Design review: an antibody Fv against a ParE-like toxin domain

The binder covered a surface where a helix rich in arginine and lysine lies beside strands bearing tyrosines and aliphatic side chains, with an acidic stretch of a second helix at one edge. This surface belongs to a gammaproteobacterial ParE-like toxin domain-containing protein from a type II toxin-antitoxin system.

Target sequence: MSDEQNEIDVYESRRFTSALKKLSDSQLKIVEDEIDVIIKTPEIGVAKKGDLSHIRVHKFDVTNSQALLGYCWNETSIEIYLLS

Starting heavy and light variable domains: VH: EVQLVESGGGLVQPGGSLRLSCAASGFTFGGPEAHWVRQAPGKGLEWLGEIEPGLGITDYADSVKGRFTISADTSKNTAYLQMNSLRAEDTAVYYCARMFRGRNGELKIYWGQGTLVTVSS VL: DIQMTQSPSSLSASVGDRVTITCRASQDIIDNLAWYQQKPGKAPKLLIYSASSLQSGVPSRFSGSGSGTDFTLTISSLQPEDFATYYCQQLDDDPLTFGQGTKVEIK

Backbone model:
Amino acid sequence: MSDEQNEIDVYESRRFTSALKKLSDSQLKIVEDEIDVIIKTPEIGVAKKGDLSHIRVHKFDVTNSQALLGYCWNETSIEIYLLS
Amino acid sequence: EVQLVESGGGLVQPGGSLRLSCAASGFTFGGPEAHWVRQAPGKGLEWLGEIEPGLGITDYADSVKGRFTISADTSKNTAYLQMNSLRAEDTAVYYCARMFRGRNGELKIYWGQGTLVTVSS
Amino acid sequence: DIQMTQSPSSLSASVGDRVTITCRASQDIIDNLAWYQQKPGKAPKLLIYSASSLQSGVPSRFSGSGSGTDFTLTISSLQPEDFATYYCQQLDDDPLTFGQGTKVEIK
Repeated sequence: MSDEQNEIDVYESRRFTSALKKLSDSQLKIVEDEIDVIIKTPEIGVAKKGDLSHIRVHKFDVTNSQALLGYCWNETSIEIYLLS
Repeated sequence: EVQLVESGGGLVQPGGSLRLSCAASGFTFGGPEAHWVRQAPGKGLEWLGEIEPGLGITDYADSVKGRFTISADTSKNTAYLQMNSLRAEDTAVYYCARMFRGRNGELKIYWGQGTLVTVSS
Repeated sequence: DIQMTQSPSSLSASVGDRVTITCRASQDIIDNLAWYQQKPGKAPKLLIYSASSLQSGVPSRFSGSGSGTDFTLTISSLQPEDFATYYCQQLDDDPLTFGQGTKVEIK
């Protein structure tokens, strides 16, 4: 249900938030749109191997480079980390 | 409602060890950073270190690096501060804080009430 | 390490006065600065985040300004309950250092 998805708590690490402050407006828009993808379809990322297997990685292009976002989630919250 | 409760403080002799706990309720501990901050009597606030529980990344202030270790147990929503080789200058109230940013940009910082550690002969 | 220099170290003011406290970072921290109020025996309380954003539930007489290296906390009309020590903290890079604190005393 879209209303239930809009009520999921989204946590961002401080390092991730600081990285966002360095982006141009167009780069930030791309990143925010991909966060929306993760919120809607958290299974889209590839699970990390080993000790961090609870973390999924979502990879996407930001202008001329790739971004790697780590995240984990449950029914009530999503937690987003900076990997690259 | 988010609540943080520190425990494990007390009197310890120089060279001793002590483990502080910071139990959280009202959110999943696996996400937002956990920080330890101390305040010696009559002094200012000193940041000691952090853990990002989701990634297991830690970092420490130089004053405690090598003696203090921060860990977390996400199943218990609890962060820990293991303090070894304690010195008189480690006497302080120890606070834990949980820091995270919601998607709307609001920064949320929750503090415990502190636990006193006294290092004295 | 980023050094945070806070001034003054203490001040005395009357109820109704405008009070200004400054904090200077040793390097550019953008707007990654928080202001806290601490009363004796209590944990710090967040007043301002991101240099100028007022935390929910904090009275509007508190305001923050600045970016880069120079930051200011202003209390527009000091109240008796504002007797406290105020700290800035930079949140840009570890270690997340605090200023030395400013003790505000009510005359």

All structures and binding outcomes here were computed predictions, not measurements. Numbering is sequential along each chain and follows no antibody scheme. Binder residues are marked heavy or light, and unmarked residues belong to the target. Each trial was made on the best design so far, called the template.

1. Heavy T28V and heavy G102L were tried together. The threonine, in CDR-H1, had grazed target N74 and S77, and the glycine, in CDR-H3, had just reached V10. With both in place, the binder was predicted to bind about as well as before, and the starting design remained the template. The valine rested on S77 and the leucine on Y11, but this added packing brought no evident benefit.

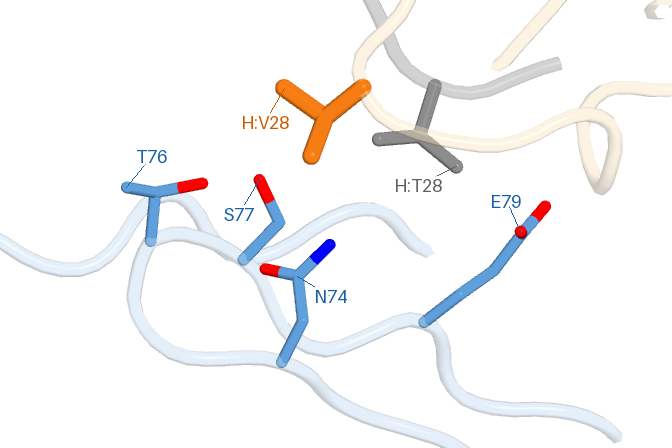
Heavy T28V is shown near target N74, T76, S77 and E79, with the old side chain gray, the new one orange and target residues blue. The close-ups each come from a single predicted structure, whose polar contacts are dashed; the text goes by what most predictions agree on, which may be fewer bonds.

2. Heavy F27E replaced a CDR-H1 phenylalanine that had no consistent contact with the target. Versus the template, this variant was predicted to bind better, and the substitution was carried forward. The glutamate made no lasting contact either. Elsewhere, heavy R101 shifted from T17 and K21 toward R14, and heavy E33 lost its salt bridge to R14. These changes did not explain the gain.

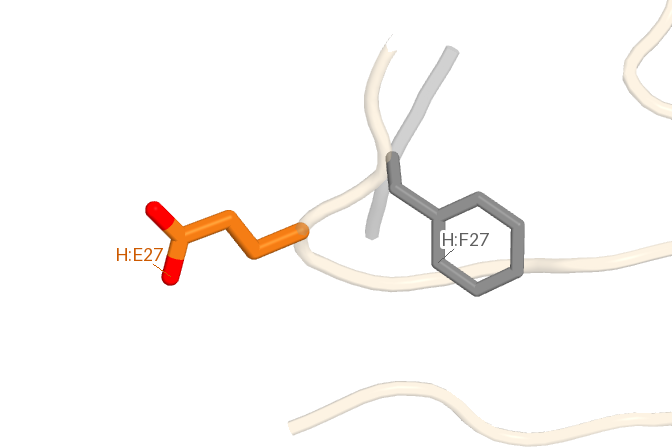
Heavy F27E is shown with the old binder laid onto the new pose and no target residue near enough to draw.

3. Heavy F29T was paired with light L96I. The CDR-H1 phenylalanine had lain against target Y11, and the CDR-L3 leucine against R14. Modeling suggested that the binder roughly retained its affinity, and neither substitution was kept. The threonine hydrogen-bonded to E79, while the isoleucine preserved the contact with R14. A polar contact may have made up for the lost aromatic one.

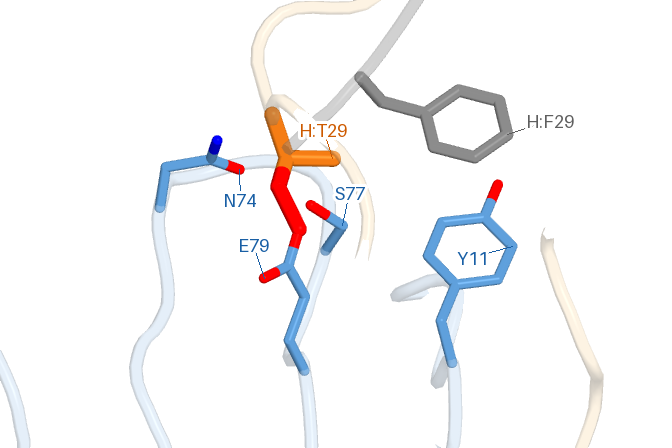
Heavy F29T is shown with target Y11, N74, S77 and E79.

4. Heavy E33Y and heavy L55V changed a CDR-H1 glutamate that hydrogen-bonded to the backbone of target R14 and a CDR-H2 leucine that sat on I55, Y81 and L83. Bearing both, the binder was predicted to bind less strongly, so the template stood. The tyrosine found no stable partner, the valine reached only L83, and heavy G54 lost its backbone hydrogen bond to H54. Either the missing hydrogen bonds or the reduced hydrophobic cover could have been responsible.

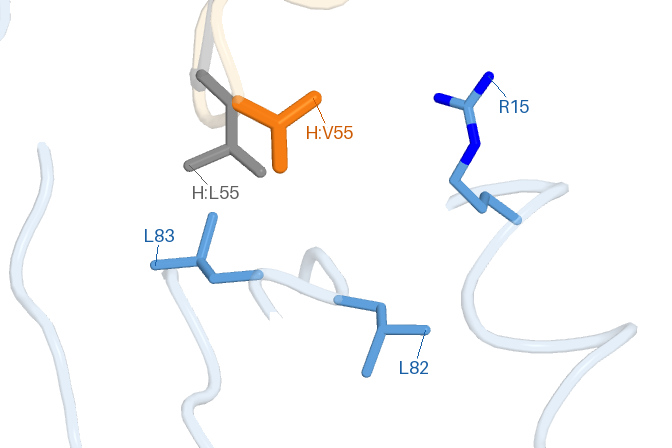
Heavy L55V is shown with target R15, L82 and L83, the old binder laid onto the new pose.

5. Heavy F29L came with light I30M. The phenylalanine had touched target Y11, whereas the CDR-L1 isoleucine had no regular partner in this template. With the pair in place, predicted binding was about the same, and the template was unchanged. The leucine lay against C72, W73, N74 and E79, and its backbone hydrogen-bonded to S77. The methionine stayed unengaged, and heavy E50 lost its salt bridge to R15. As in trial 3, heavy position 29 seemed able to trade partners with little net effect.

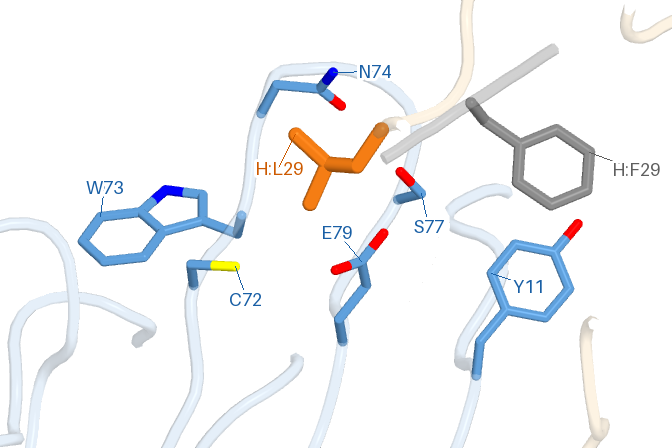
Heavy F29L is shown with target Y11, C72, W73, N74, S77 and E79.

6. Heavy R101K altered a CDR-H3 arginine that formed a backbone-to-backbone hydrogen bond with target E12 and leaned on R14 despite their like charges. Versus the template, the lysine variant bound worse in the model and was dropped. It kept the backbone bond but lay on T17, close to the positive K21. Nearby, heavy R103 gained a backbone bond to V10 while losing I35 and its hydrogen bond to the E32 backbone. Arginine's flat guanidinium group can stack against another arginine, and may have seated this loop in a way that lysine could not.

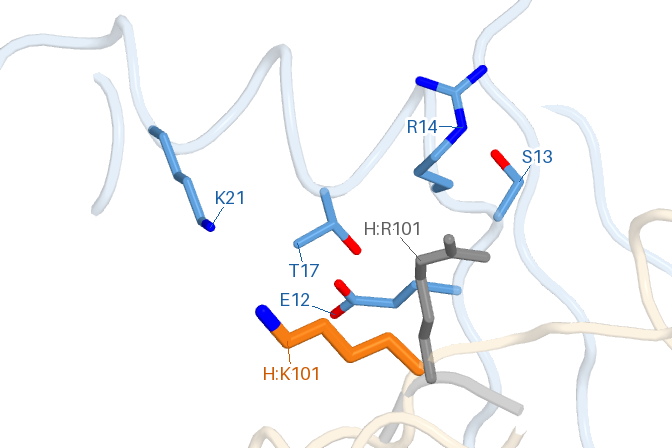
Heavy R101K is shown with target E12, S13, R14, T17 and K21.

7. Heavy E50T removed a CDR-H2 carboxylate that formed salt bridges with target R14 and R15. Modeling suggested that affinity was largely retained, and the template kept its glutamate. The threonine only brushed R14, and light D94 also lost its bridge to R15. These bridges apparently added little on balance, perhaps because other acidic binder residues still surrounded the two arginines.

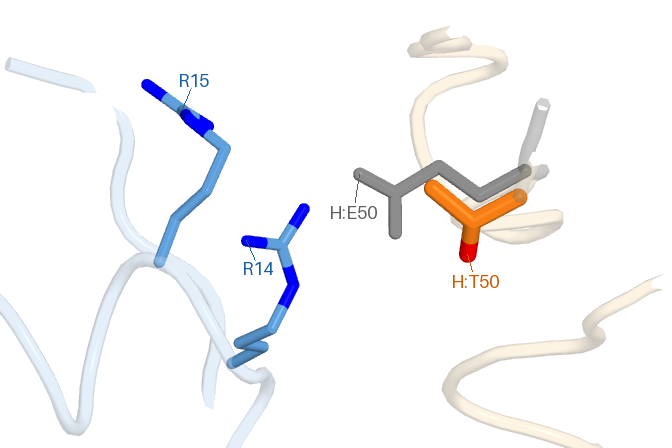
Heavy E50T is shown with target R14 and R15.

8. Heavy G102A added a methyl group to a CDR-H3 residue that had skimmed target V10, Y11 and E12. Bearing this substitution, the binder was expected to bind less strongly, and glycine stayed. The alanine made only faint contact with V10, and heavy R103 lost its salt bridge to E32, although heavy E33 and heavy R101 gained packing. A small shift of the loop was a possible cause. Simple crowding was less convincing, since the larger leucine had been tolerated here alongside heavy T28V in trial 1.

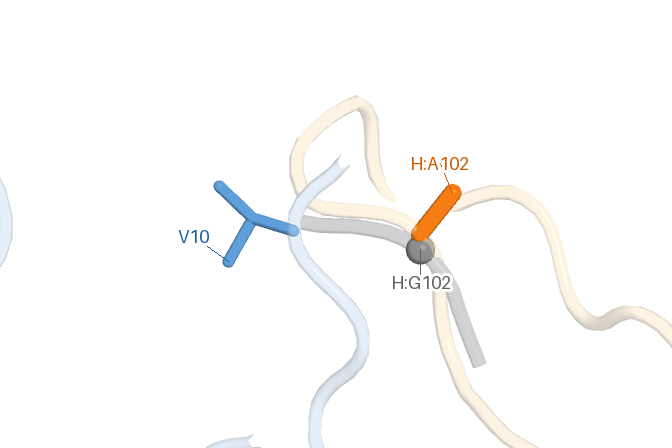
Heavy G102A is shown beside target V10.

9. Heavy E52I replaced a CDR-H2 glutamate that lay against target S13 and Y81 and formed a salt bridge with R15. With isoleucine in place, predicted binding was worse, and the substitution was set aside. The new side chain touched R15 and Y81 but could not pair with the arginine's charge. Heavy L55 also left L83, and heavy R101 left R14. Hydrophobic contact appeared to be a poor exchange for this ion pair, even though heavy E33 regained its bridge to R14.

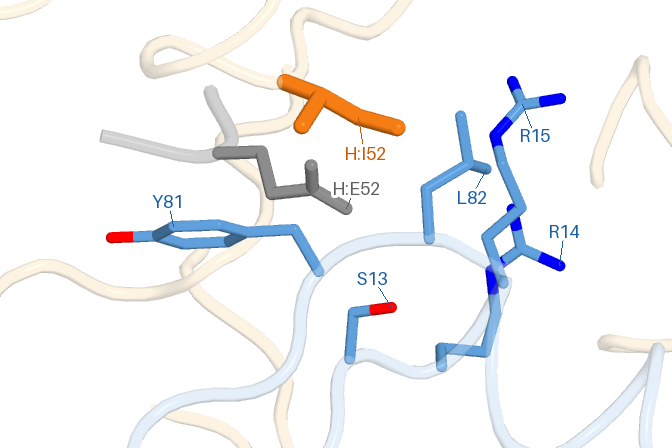
Heavy E52I is shown with target S13, R14, R15, Y81 and L82.

10. Heavy R103Y was combined with light S50L. The CDR-H3 arginine had stretched across target V10 and I35 to form salt bridges with E32 and D36, while the CDR-L2 serine had no persistent contact. Versus the template, the pair was predicted to bind worse and was not kept. The tyrosine still covered V10 and I35 and made a backbone bond to V10, and the leucine remained unengaged. Losing the charge that faced the acidic helix was the likeliest cause, though heavy E50 and light D94 also lost their bridges to R15.

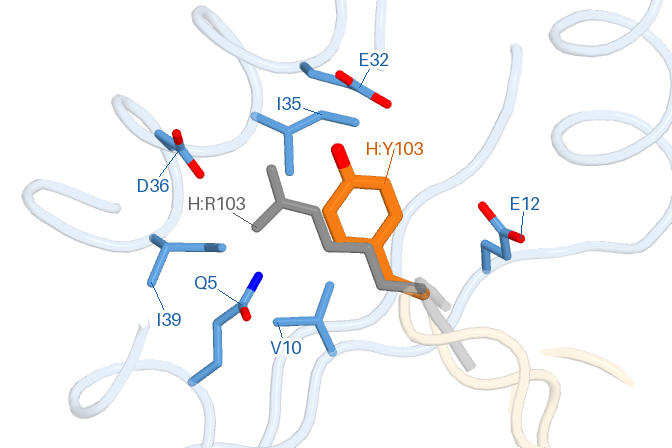
Heavy R103Y is shown among target residues including V10, E32, I35 and D36.

11. Heavy F100E and light N32D introduced two acids. The CDR-H3 phenylalanine had rested on target Y11, and the CDR-L1 asparagine had hydrogen-bonded to K21. Modeling suggested that the binder gained affinity, and both substitutions entered the template. The glutamate still lay on Y11, while the aspartate formed a salt bridge with K21 and a hydrogen bond to S18. Heavy R101 added contact with T17, and heavy R103 a backbone bond to V10. Better charge matching with the basic helix was a plausible reason, but neither substitution was tested alone.

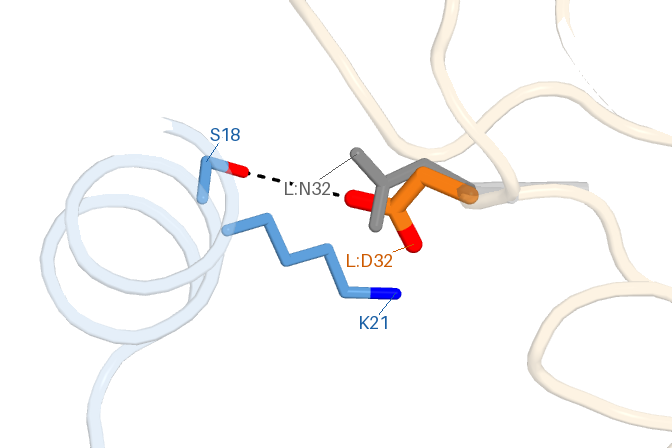
Light N32D is shown with target S18 and K21.

12. Heavy E50W and light D94Q replaced two acids, in CDR-H2 and CDR-L3, that each formed a salt bridge with target R14. Bearing both, the binder bound less strongly in the model, and the template held. The tryptophan lay against R15, and the glutamine offered R14 a neutral hydrogen bond. Since the heavy-chain acid alone had been dispensable in trial 7, the cost may have come from losing the light-chain acid, from losing both at once, or from the tryptophan's bulk.

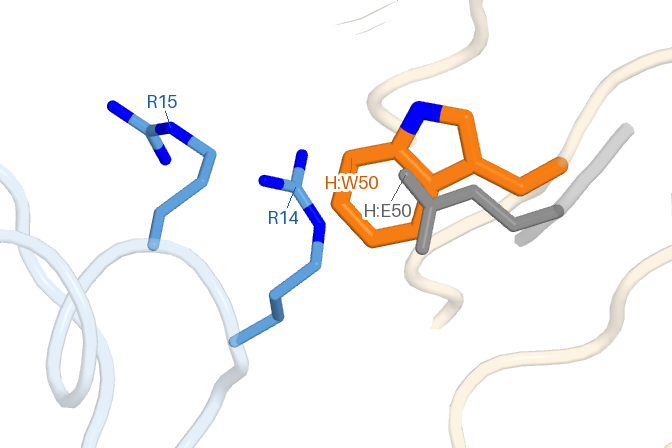
Heavy E50W is shown with target R14 and R15.

13. Heavy G54P was tried with heavy E100G. The CDR-H2 glycine had hydrogen-bonded through its backbone to target H54, and the glutamate had contacted Y11. With these in place, the binder was predicted to bind worse, and neither was adopted. The proline met I55 and Y81 but lacked the H54 bond, and the new glycine only grazed E12. CDR-H1 picked up contacts, while heavy R101 came away from R14 and T17. A looser CDR-H3 or a constrained CDR-H2 could each have accounted for the loss.

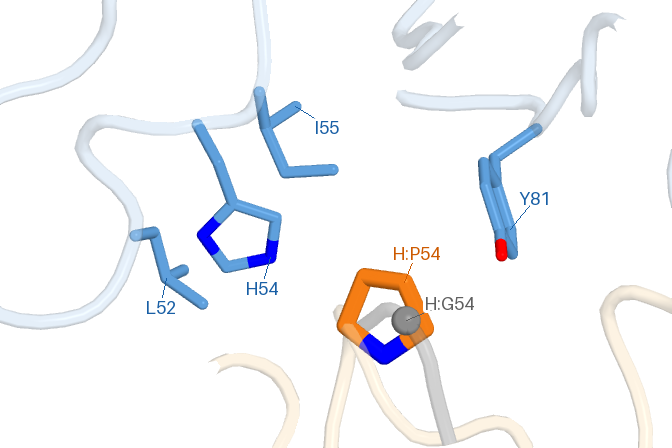
Heavy G54P is shown with target L52, H54, I55 and Y81.

14. Heavy G31N accompanied light L91Y. The CDR-H1 glycine had made a backbone hydrogen bond to target E79, and the CDR-L3 leucine had lightly touched R14 and S18. Versus the template, this variant was predicted to bind far worse and was discarded. The asparagine kept the E79 bond, the tyrosine scarcely reached R14, and light L96 lost its contact with R14. These modest changes did not explain so large a drop, although backbone strain or crowding by the tyrosine might have contributed.

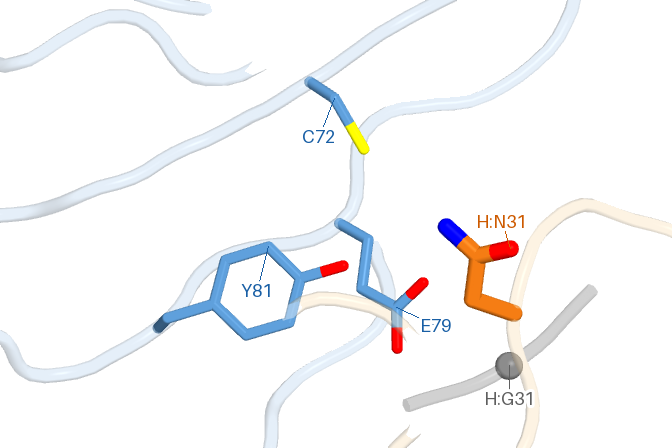
Heavy G31N is shown with target C72, E79 and Y81.

15. Heavy G30R put a long, basic side chain on a CDR-H1 residue that had only marginal contact with target E79. Modeling suggested that affinity stayed about level, and the template was left alone. The arginine settled against Y11 and formed no salt bridge with E79. The position evidently had room for a large residue but seemed to gain little from it.

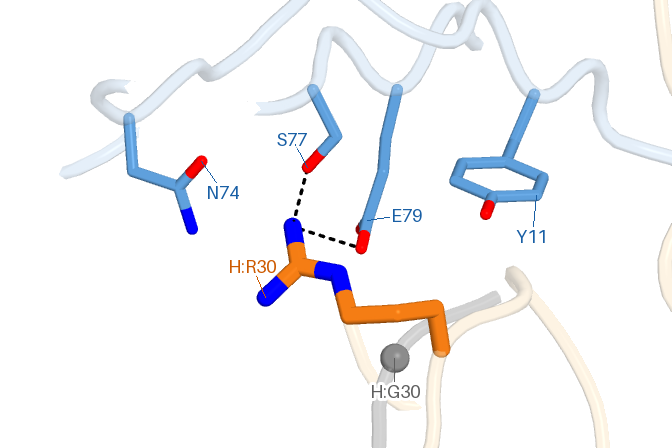
Heavy G30R is shown with target Y11, N74, S77 and E79.

16. Heavy L55Y and heavy R103S were made together. The leucine had covered target I55, Y81 and L83, and the arginine had engaged V10, I35, E32 and D36. Bearing the pair, the binder was expected to bind less strongly, and both were dropped. The tyrosine spread over L52, I55, G70, Y81 and L82, but the serine held only V10. As in trial 10, losing the link to the acidic helix was a likely cause, which left the tyrosine's own effect unknown.

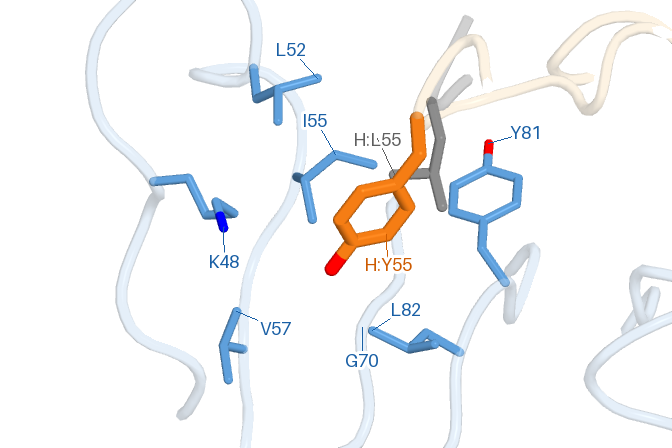
Heavy L55Y is shown among target residues including L52, I55, G70, Y81 and L82.

17. Heavy P32L and heavy P53L replaced two prolines. The first, in CDR-H1, had touched target E12 and S13, while the second, in CDR-H2, had no sustained contact. With both leucines in place, the binder was predicted to bind better and became the template. Heavy L32 kept the old contacts and extended to Y11, E79 and Y81, whereas heavy L53 stayed unengaged. Light I30 reached K22 and the light L91 backbone bonded to S18, though heavy G54 lost its bond to H54. Fuller packing against the strand tyrosines probably helped, but a change in loop shape from either substitution could also have mattered.

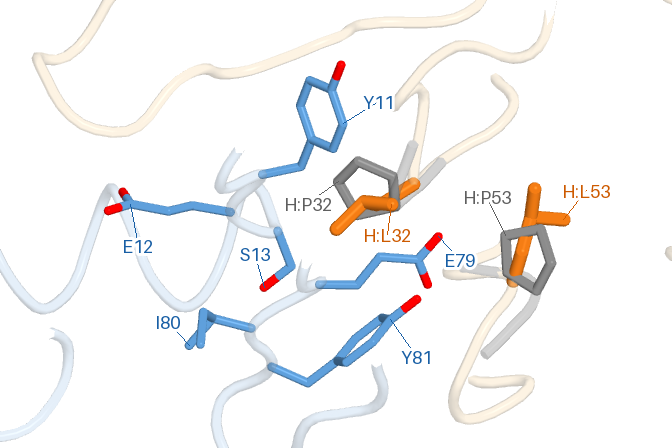
Heavy P32L and heavy P53L are shown with target Y11, E12, S13, E79, I80 and Y81.

18. Heavy E52N shortened and neutralized the glutamate that hydrogen-bonded to target S13, lay against Y81 and formed a salt bridge with R15. Versus the template, the variant was predicted to bind far worse, so glutamate was retained. The asparagine kept only the Y81 contact, and new hydrogen bonds from heavy E33 and heavy G54 did not compensate. Together with trial 9, this suggested that the site needed a negative charge with enough reach to meet R15.

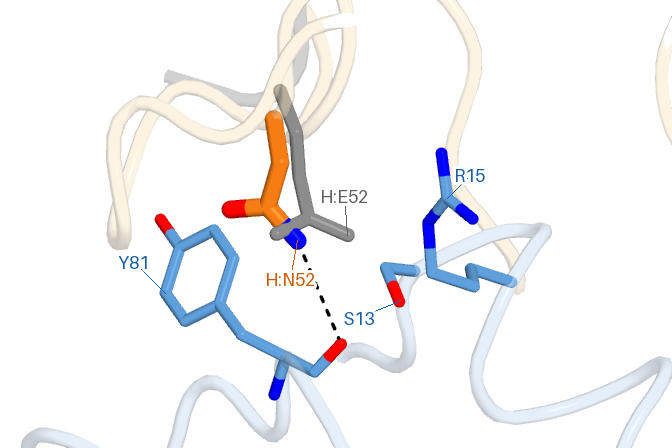
Heavy E52N is shown with target S13, R15 and Y81.

The best design overall came from trial 17 and carried heavy F27E, heavy P32L, heavy P53L, heavy F100E and light N32D. It was predicted to bind far better than the starting design, and its interface was modeled with confidence.

Final sequences: VH: EVQLVESGGGLVQPGGSLRLSCAASGETFGGLEAHWVRQAPGKGLEWLGEIELGLGITDYADSVKGRFTISADTSKNTAYLQMNSLRAEDTAVYYCARMERGRNGELKIYWGQGTLVTVSS VL: DIQMTQSPSSLSASVGDRVTITCRASQDIIDDLAWYQQKPGKAPKLLIYSASSLQSGVPSRFSGSGSGTDFTLTISSLQPEDFATYYCQQLDDDPLTFGQGTKVEIK

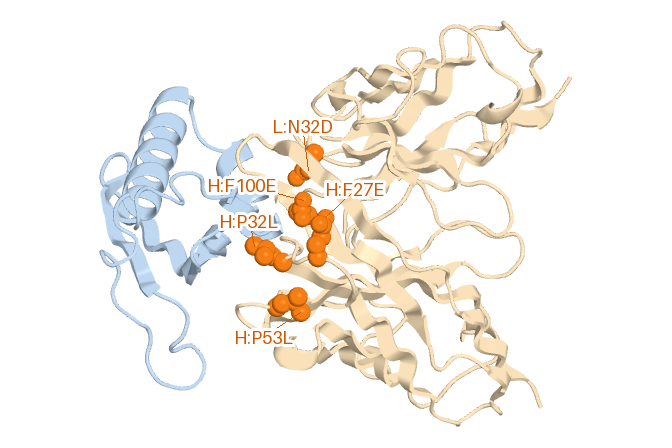
The whole final complex is shown with the target pale blue, the binder pale orange and the side chains that differ from the start as orange spheres.

The predictions favored acidic side chains along the target's basic helix. The clearest case was glutamate at heavy 52, facing S13 and R15, where both a hydrophobic and a neutral polar replacement lowered predicted binding. In the final model, heavy E50 and light D94 paired with R14, heavy E33 bonded to its backbone, light D31 and light D32 met K21 and S18, and light D92 paired with K22. Toward the acidic helix, the predictions favored arginine at heavy 103, long enough to cross V10 and I35 and reach E32 and D36, although it was only ever replaced alongside another substitution. In the same loop, arginine was preferred to lysine at heavy 101, and glycine to alanine at heavy 102. Over the strands, the favored design placed leucines at heavy 32 and heavy 55 to cover Y11, Y81 and L83.

The predictions argued against neutralizing heavy 52 or heavy 103, against the paired replacement of the acids facing R14, and strongly against combining heavy G31N with light L91Y. New contacts from heavy positions 28 to 30 brought no predicted gain, whereas glutamate at heavy 27 was favored for reasons the contacts did not reveal.